# Fitting a minibinder to a bacterial four-helix bundle

The surface covered by the binder is a stretch of helices on a bacterial four-helix bundle protein, where aromatic and aliphatic side chains lie among charged ones. A 65-residue minibinder lays two helices across it.

Target sequence: MITENNSIIYKKCFKFSLEIIDIYRILVYQKKEFIMSKQLLRSGTSIGANLSESFNAQSNKDYVSKLYISLKEASEAHYWLKLLIYSNYIEQEVGNSLIKDISEIIRILSTIIKNNKRNHQ

Starting binder: MKKYTEEQQARWIAFYDKFEEQFYKLKAKYEESDGDDADGDELFALIMELREELDELAEEIDAEQ

Modelled complex:
């Protein structure tokens, strides 16, 4: 059985959540950016939350639904990160690292969902 | 983007200040234990409180508009 503590994708989402909280502090305190940073905070921390809920799913349909929610949140976080980087609120080198991390999360979630749909059709 | 009222903004700031203090305390503990599962679970629970507050404020804004 896959749990939070032995799920590679969960650990990546958890690490990402910690990174997003760190960058949120910089955006608010140093850059005085309050609008996009809050959206990034919500979406970035919700990826792992929804993934964690999928581990308690009672059907495959419920499991996939939670994964789609996690993927939607990851896509939103990716969007806000790009805007914050292009607007120079996030320093380019740090921003590129965050984009790499969220892009990997998106790829893994997409693959899990695709594999699940193939196996249950 | 949704706008917070002055009251909602003050509530968010008060919540986040308390959250941030606890977060960095727990994050330090998690790092000192080299990612112990129990410390990670505690951090996760605190992050869930953050998510709940953000969702609650968003729902209040939707209901008012």
């Amino acid at each position: 059985m896959i749990t939070e503590n032995n799920s590679i994708i969960y650990k990546k989402c958890f690490k990402f959540s910690l990174e997003i909280i760190d960058i949120y502090r910089i955006l608010v305190y140093q850059k005085k950016e309050f609008i996009m940073s809050k959206q990034l905070l919500r979406s970035g921390t919700s990826i792992g939350a929804n993934l964690s809920e999928s581990f308690n799913a009672q059907s495959n349909k419920d499991y996939v639904s939670k994964l789609y929610i996690s993927l939607k949140e990851a896509s939103e976080a990716h969007y806000w990160l790009k805007l914050l980087i292009y607007s120079n609120y996030i320093e380019q080198e740090v921003g590129n690292s965050l984009i790499k991390d969220i892009s990997e999360i998106i790829r893994i979630l997409s693959t899990i969902i695709k594999n699940n749909k193939r196996n249950h059709q | 983007m949704k706008k917070y009222t002055e009251e909602q903004q003050a509530r968010w700031i008060a919540f986040y200040d308390k959250f941030e203090e606890q977060f960095y305390k727990l994050k330090a503990k998690y790092e000192e234990s080299d990612g112990d599962d129990a410390d990670g679970d505690e951090l996760f629970a605190l992050i869930m409180e953050l998510r709940e507050e953000l969702d609650e404020l968003a729902e209040e804004i939707d209901a008012e508009q």

All structures and outcomes here are predictions, with no affinity measurements behind them. Each design mutates the reference, the best binder so far, and is compared with it. Mutations always belong to the binder, and target residues are identified as such.

## Design 1

Problem: What does L43->F do in helix 2?

Solution: It is predicted to be tolerated. Leucine touches target F14 and L18, and the larger ring also reaches S17 and I21. Other contacts come and go, with no net benefit, so the reference stays.

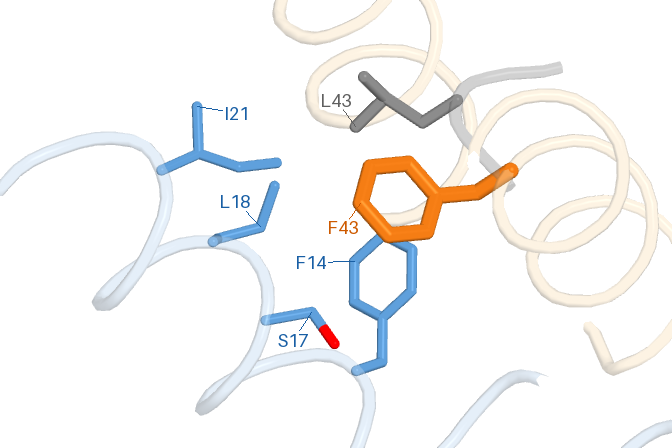
L43->F beside target F14, S17, L18 and I21, with the old side chain gray, the new one orange and target residues blue. The close-ups each come from a single predicted structure, whose polar contacts are dashed; the text counts only contacts that most of the models share.

## Design 2

Problem: How does E20->L, removing a charge from helix 1, fare?

Solution: The mutation is predicted to be advantageous, and this design becomes the reference. Glutamate forms a salt bridge with target R25 and a hydrogen bond with Y29. Leucine gives up both but still lies against these residues. Perhaps covering the arginine's hydrocarbon stem and the tyrosine ring is worth more than polar bonds that compete with water.

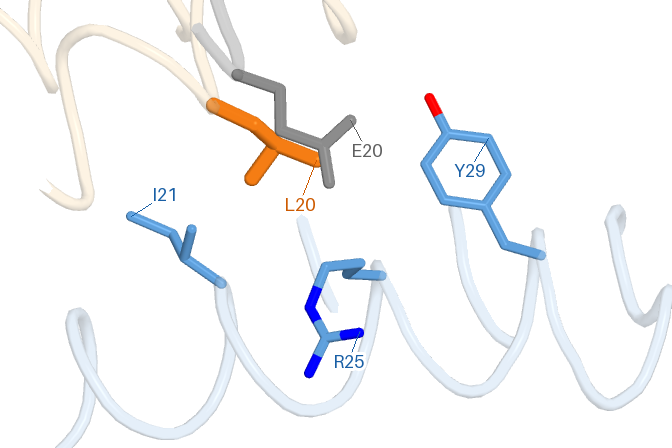
E20->L with target I21, R25 and Y29.

## Design 3

Problem: What follows from F23->G in helix 1 and L54->I in helix 2?

Solution: Together they are predicted to be severely damaging, and no reliable binding arrangement emerges. In the reference, F23 covers target L18 and I21, while L54 meets target K38, L41 and R42. Glycine removes a ring and favors helices poorly, and isoleucine branches closer to the backbone. Either could be responsible.

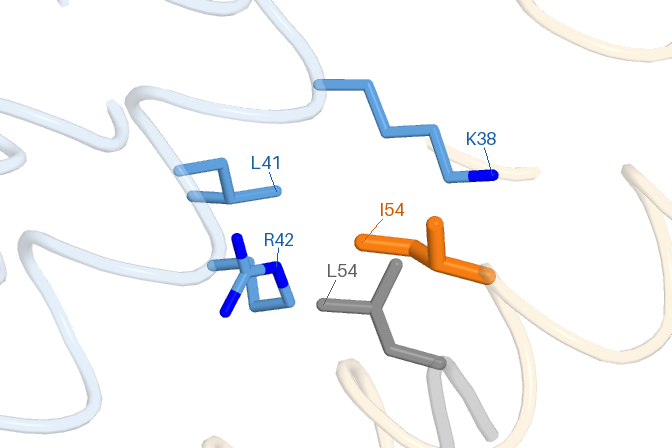
L54->I with target K38, L41 and R42.

## Design 4

Problem: And L54->F on its own?

Solution: This is predicted to destabilize the complex greatly, leaving the binder's placement uncertain. Phenylalanine is hydrophobic too, so the site formed by target L41 and the stems of K38 and R42 probably selects for shape as well.

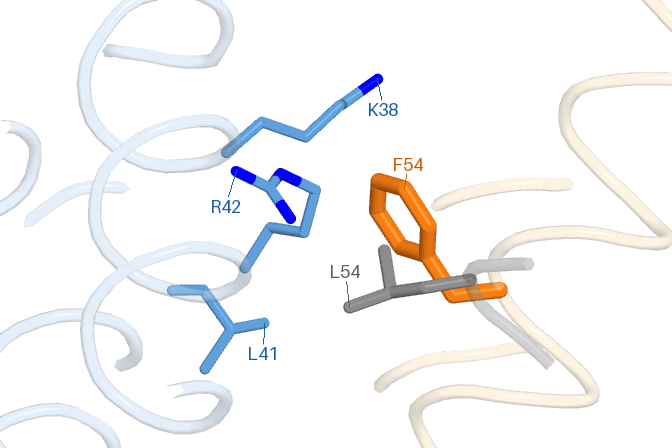
L54->F with target K38, L41 and R42.

## Design 5

Problem: What is the effect of D17->V in helix 1?

Solution: It is predicted to be harmful. The reference's aspartate hydrogen-bonds to target Y29, which valine only grazes. The lost bond and valine's weak preference for helices are both plausible causes.

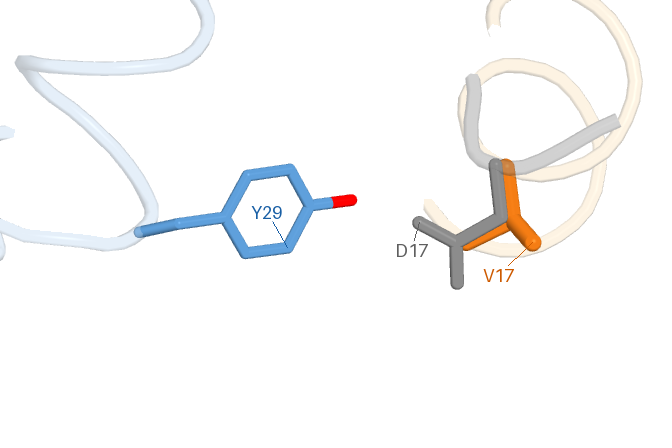
D17->V with target Y29.

## Design 6

Problem: How does helix 2 respond to F44->W?

Solution: The larger ring is predicted to be harmless, and the reference stands. Tryptophan keeps phenylalanine's contacts with target Y10, F14 and S52 and adds G48 and A49. There seems to be room here, but little reward for filling it.

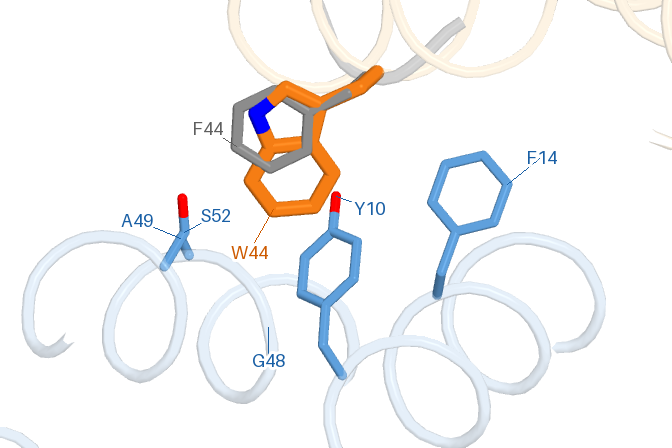
F44->W with target Y10, F14, G48, A49 and S52.

## Design 7

Problem: What happens with Y24->F in helix 1 and F44->M in helix 2?

Solution: The pair is predicted to be very damaging. Without its hydroxyl, binder residue 24 still rests on target R25 but loses its hydrogen bonds to D22 and R25. Methionine retains target Y10 and F14 but lets go of S52. The cost cannot be divided between the mutations.

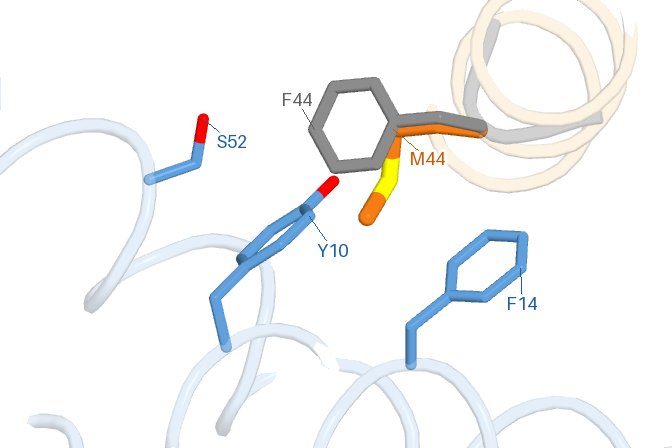
F44->M with target Y10, F14 and S52.

## Design 8

Problem: What comes of Y16->L in helix 1 with E59->D in helix 2?

Solution: They are predicted to stabilize the complex, and both enter the reference. Tyrosine lies against target Y24 and R25 and hydrogen-bonds to the backbone of I21. Leucine instead meets the rings of target Y24 and Y29, a reasonable setting for a nonpolar group. Residue 59 has no lasting contact in either form, so position 16 is the likelier contributor, though it is not tested alone.

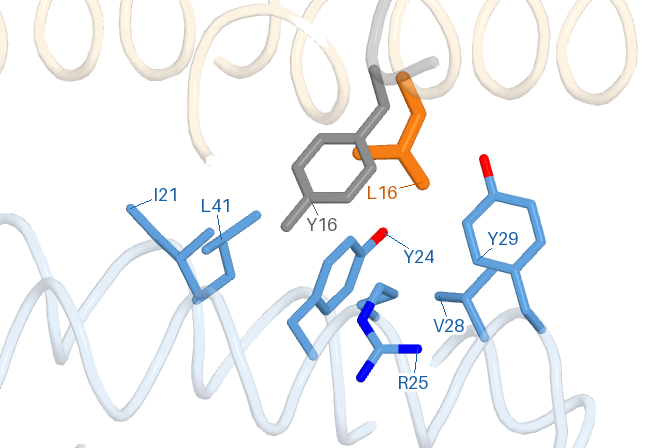
Y16->L with target I21, Y24, R25, V28, Y29 and L41.

## Design 9

Problem: What do Y4->L, in the N-terminal loop, and Y30->A, in helix 1, do together?

Solution: The predicted effect is highly harmful. Y4 packs against and hydrogen-bonds to target K38, Y30 rests on target F14, and neither replacement keeps a steady contact. Binder I47 now reaches target F14, apparently without making up for the losses at opposite ends of the interface.

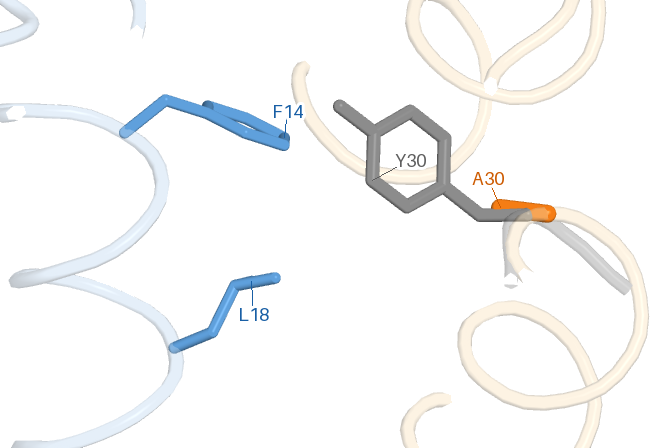
Y30->A with target F14 and L18.

## Design 10

Problem: How does L54->F fare alongside Q9->K and F15->W in helix 1?

Solution: The combination is predicted to be strongly destabilizing. K9 settles on target F34, which glutamine only brushes, and W15 newly reaches target L41. However, F54 loses target R42, and binder W12 leaves target Y24. Given design 4, L54->F is the leading suspect.

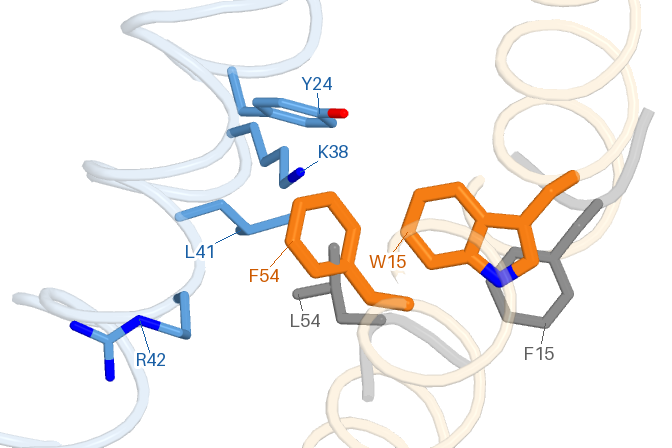
L54->F and F15->W with target Y24, K38, L41 and R42.

## Design 11

Problem: What results from Q22->E in helix 1 and D55->N in helix 2?

Solution: Both together are predicted to be tolerated, leaving the reference in place. Neither position holds the target steadily before or after, and the binder's net charge is unchanged.

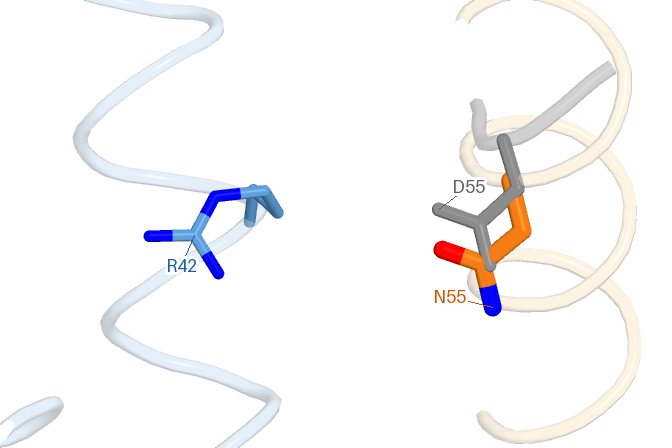
D55->N with target R42.

## Design 12

Problem: What about D55->N alone?

Solution: It is predicted to be harmless and is not adopted. Although target K38 and R42 are nearby, neither aspartate nor asparagine engages them consistently, which may be why the charge matters little.

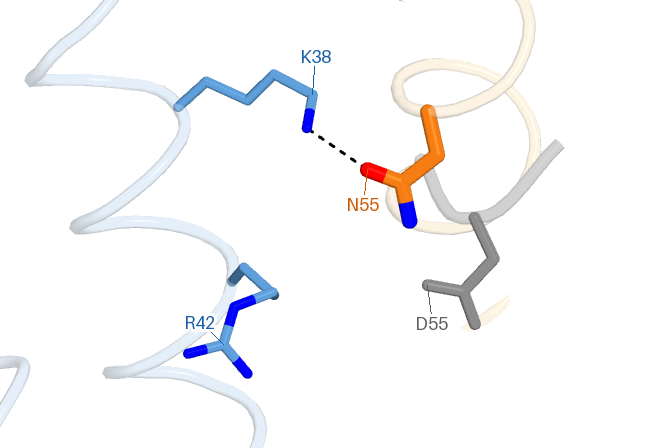
D55->N with target K38 and R42.

## Design 13

Problem: What does a smaller side chain, L54->A, do?

Solution: It is predicted to do major damage. Alanine scarcely reaches target K38 and L41 and loses R42, while binder W12 again parts from target Y24. With both larger and smaller residues faring badly, leucine appears to have the size and shape this site needs.

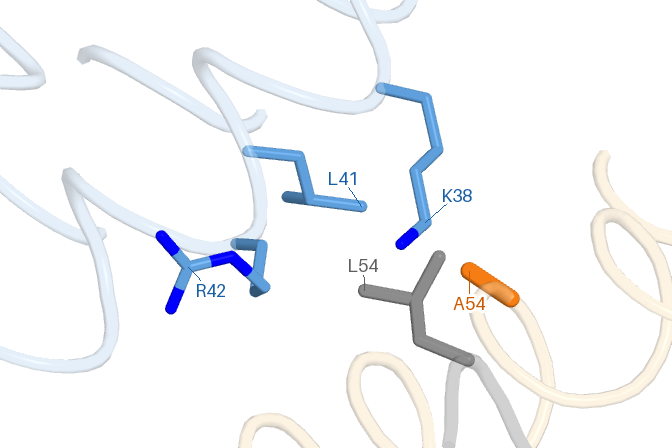
L54->A with target K38, L41 and R42.

## Design 14

Problem: What happens when Q9->K and L54->F are joined by W12->F in helix 1?

Solution: The set is predicted to destabilize the complex severely. W12 hydrogen-bonds to target Y24 and packs against Y24, K38 and L41, whereas F12 holds none of them. The binder shifts, F54 trades target R42 for Y24, and K9 meets target F34. Since L54->F is so costly alone, the share of W12->F is unknown.

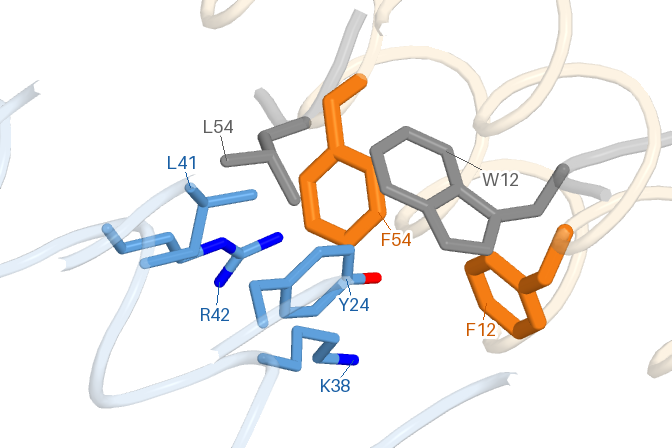
L54->F and W12->F with target Y24, K38, L41 and R42.

## Design 15

Problem: How do Y4->Q, Q9->W and F23->Q work together?

Solution: They are predicted to be very harmful, yielding no dependable model of the complex. Glutamines replace the rings that meet target K38 (Y4) and target L18 and I21 (F23), while a bulky tryptophan arrives where Q9 grazes target F34. Lost hydrophobic packing is plausible, but no mutation is isolated.

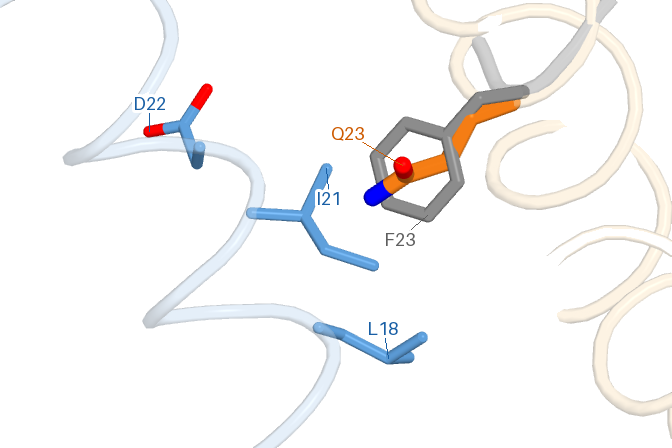
F23->Q, laid onto the earlier design's pose, with target L18, I21 and D22.

## Design 16

Problem: What is the outcome of Y4->F with L16->W?

Solution: Heavy damage is predicted, and the binder finds no convincing position. Y4->F removes the hydroxyl from a residue that hydrogen-bonds to target K38. Tryptophan may also crowd target Y24 and Y29, where leucine fits. Either or both could matter.

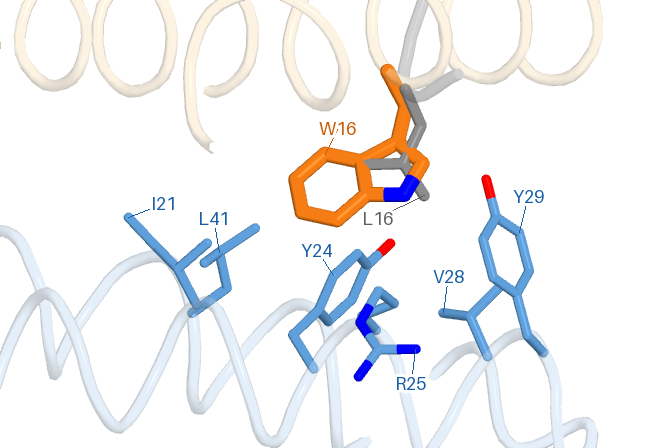
L16->W with target I21, Y24, R25, V28, Y29 and L41.

## Design 17

Problem: What does L20->W do, one helical turn further on?

Solution: It is predicted to be tolerated, so leucine stays. Tryptophan keeps target R25 and Y29, adds I21 and Y24, and hydrogen-bonds to Y29. Binder Y24 meanwhile loses its hydrogen bond to target R25, which may offset the gains.

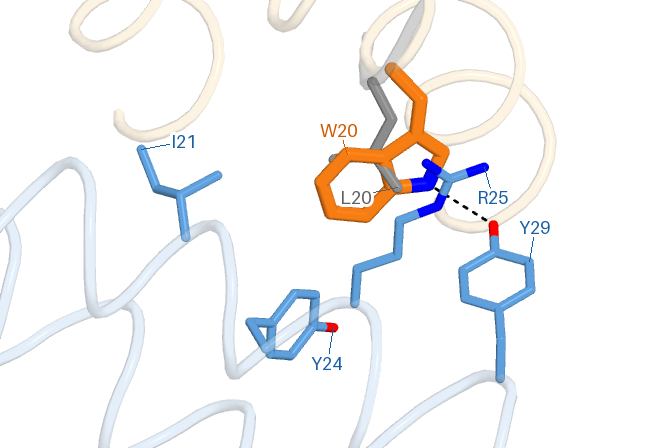
L20->W with target I21, Y24, R25 and Y29.

## Design 18

Problem: What do Q9->K, F15->W and D55->N achieve in combination?

Solution: They are predicted to be helpful, and all three join the reference. Where glutamine barely reaches target F34, lysine lies against it, plausibly through its long hydrocarbon stem. Binder Y4 now meets target F34 and I35 and hydrogen-bonds to the F34 backbone. Residues 15 and 55 make no steady contact before or after. D55->N alone is neutral, but the credit cannot be assigned further.

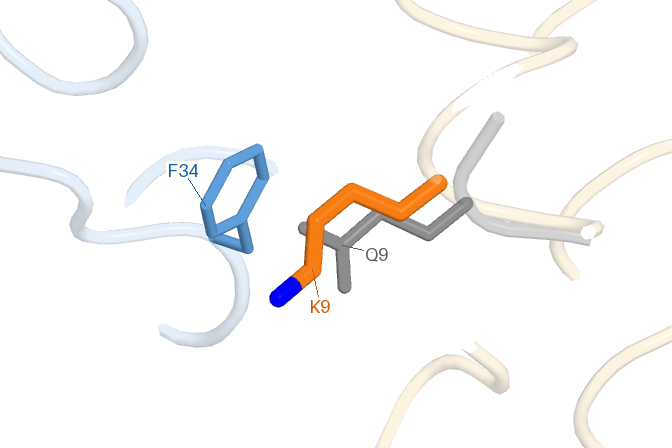
Q9->K with target F34.

## Design 19

Problem: What follows from E31->I in helix 1, D36->S in the connecting loop and E52->A in helix 2?

Solution: Removing these charges is predicted to be harmless, and the reference is kept. None of the positions touches the target steadily in either form. Binder K27 gains a salt bridge with target D22, without evident benefit.

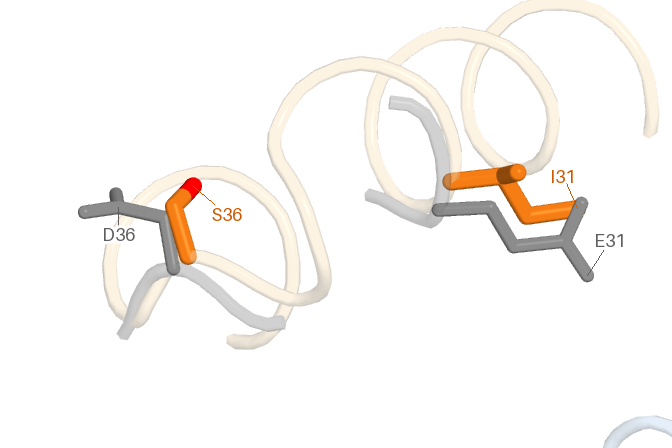
E31->I and D36->S, with no target residue close enough to be drawn.

## What this target wants from a binder

The best binder is design 18, carrying Q9->K, F15->W, Y16->L, E20->L, D55->N and E59->D. Its interface is modelled with confidence, and it is predicted to be far more favorable than the start.

Final binder: MKKYTEEQKARWIAWLDKFLEQFYKLKAKYEESDGDDADGDELFALIMELREELNELADEIDAEQ

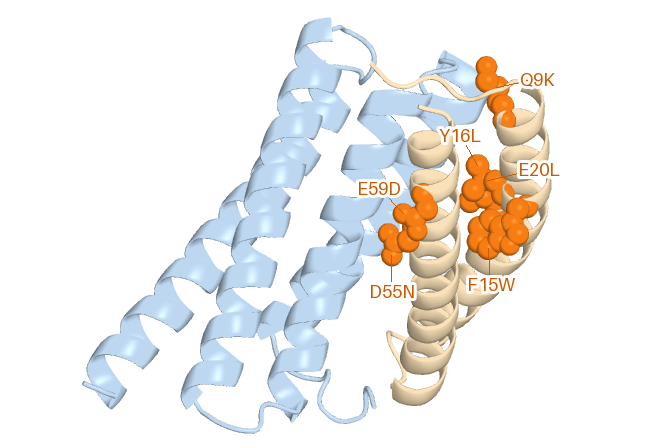
The final complex, with the target pale blue, the binder pale orange and the side chains that differ from the start as orange spheres.

The predictions favor a hydrophobic strip of well-matched shapes. The clearest requirement is binder L54, against target K38, L41 and R42. Leucine also suits binder position 20, on target R25 and Y29, and probably position 16, on target Y24 and Y29. Binder positions 20, 43 and 44 accept larger aromatic rings without profiting from them.

The favored designs keep binder F23 on target L18 and I21, Y30 on target F14, and Y4 and K9 by target F34. They also keep hydrogen bonds from binder W12 to target Y24, D17 to target Y29, and Y24 to target D22 and R25. Of these positions only 17 is tested alone, so the others are less certain.

The predictions argue against enlarging or shrinking L54, replacing D17 with valine, and stripping several interface rings at once. Charge changes away from the interface appear to offer little, and extra contacts alone do not guarantee better predicted binding.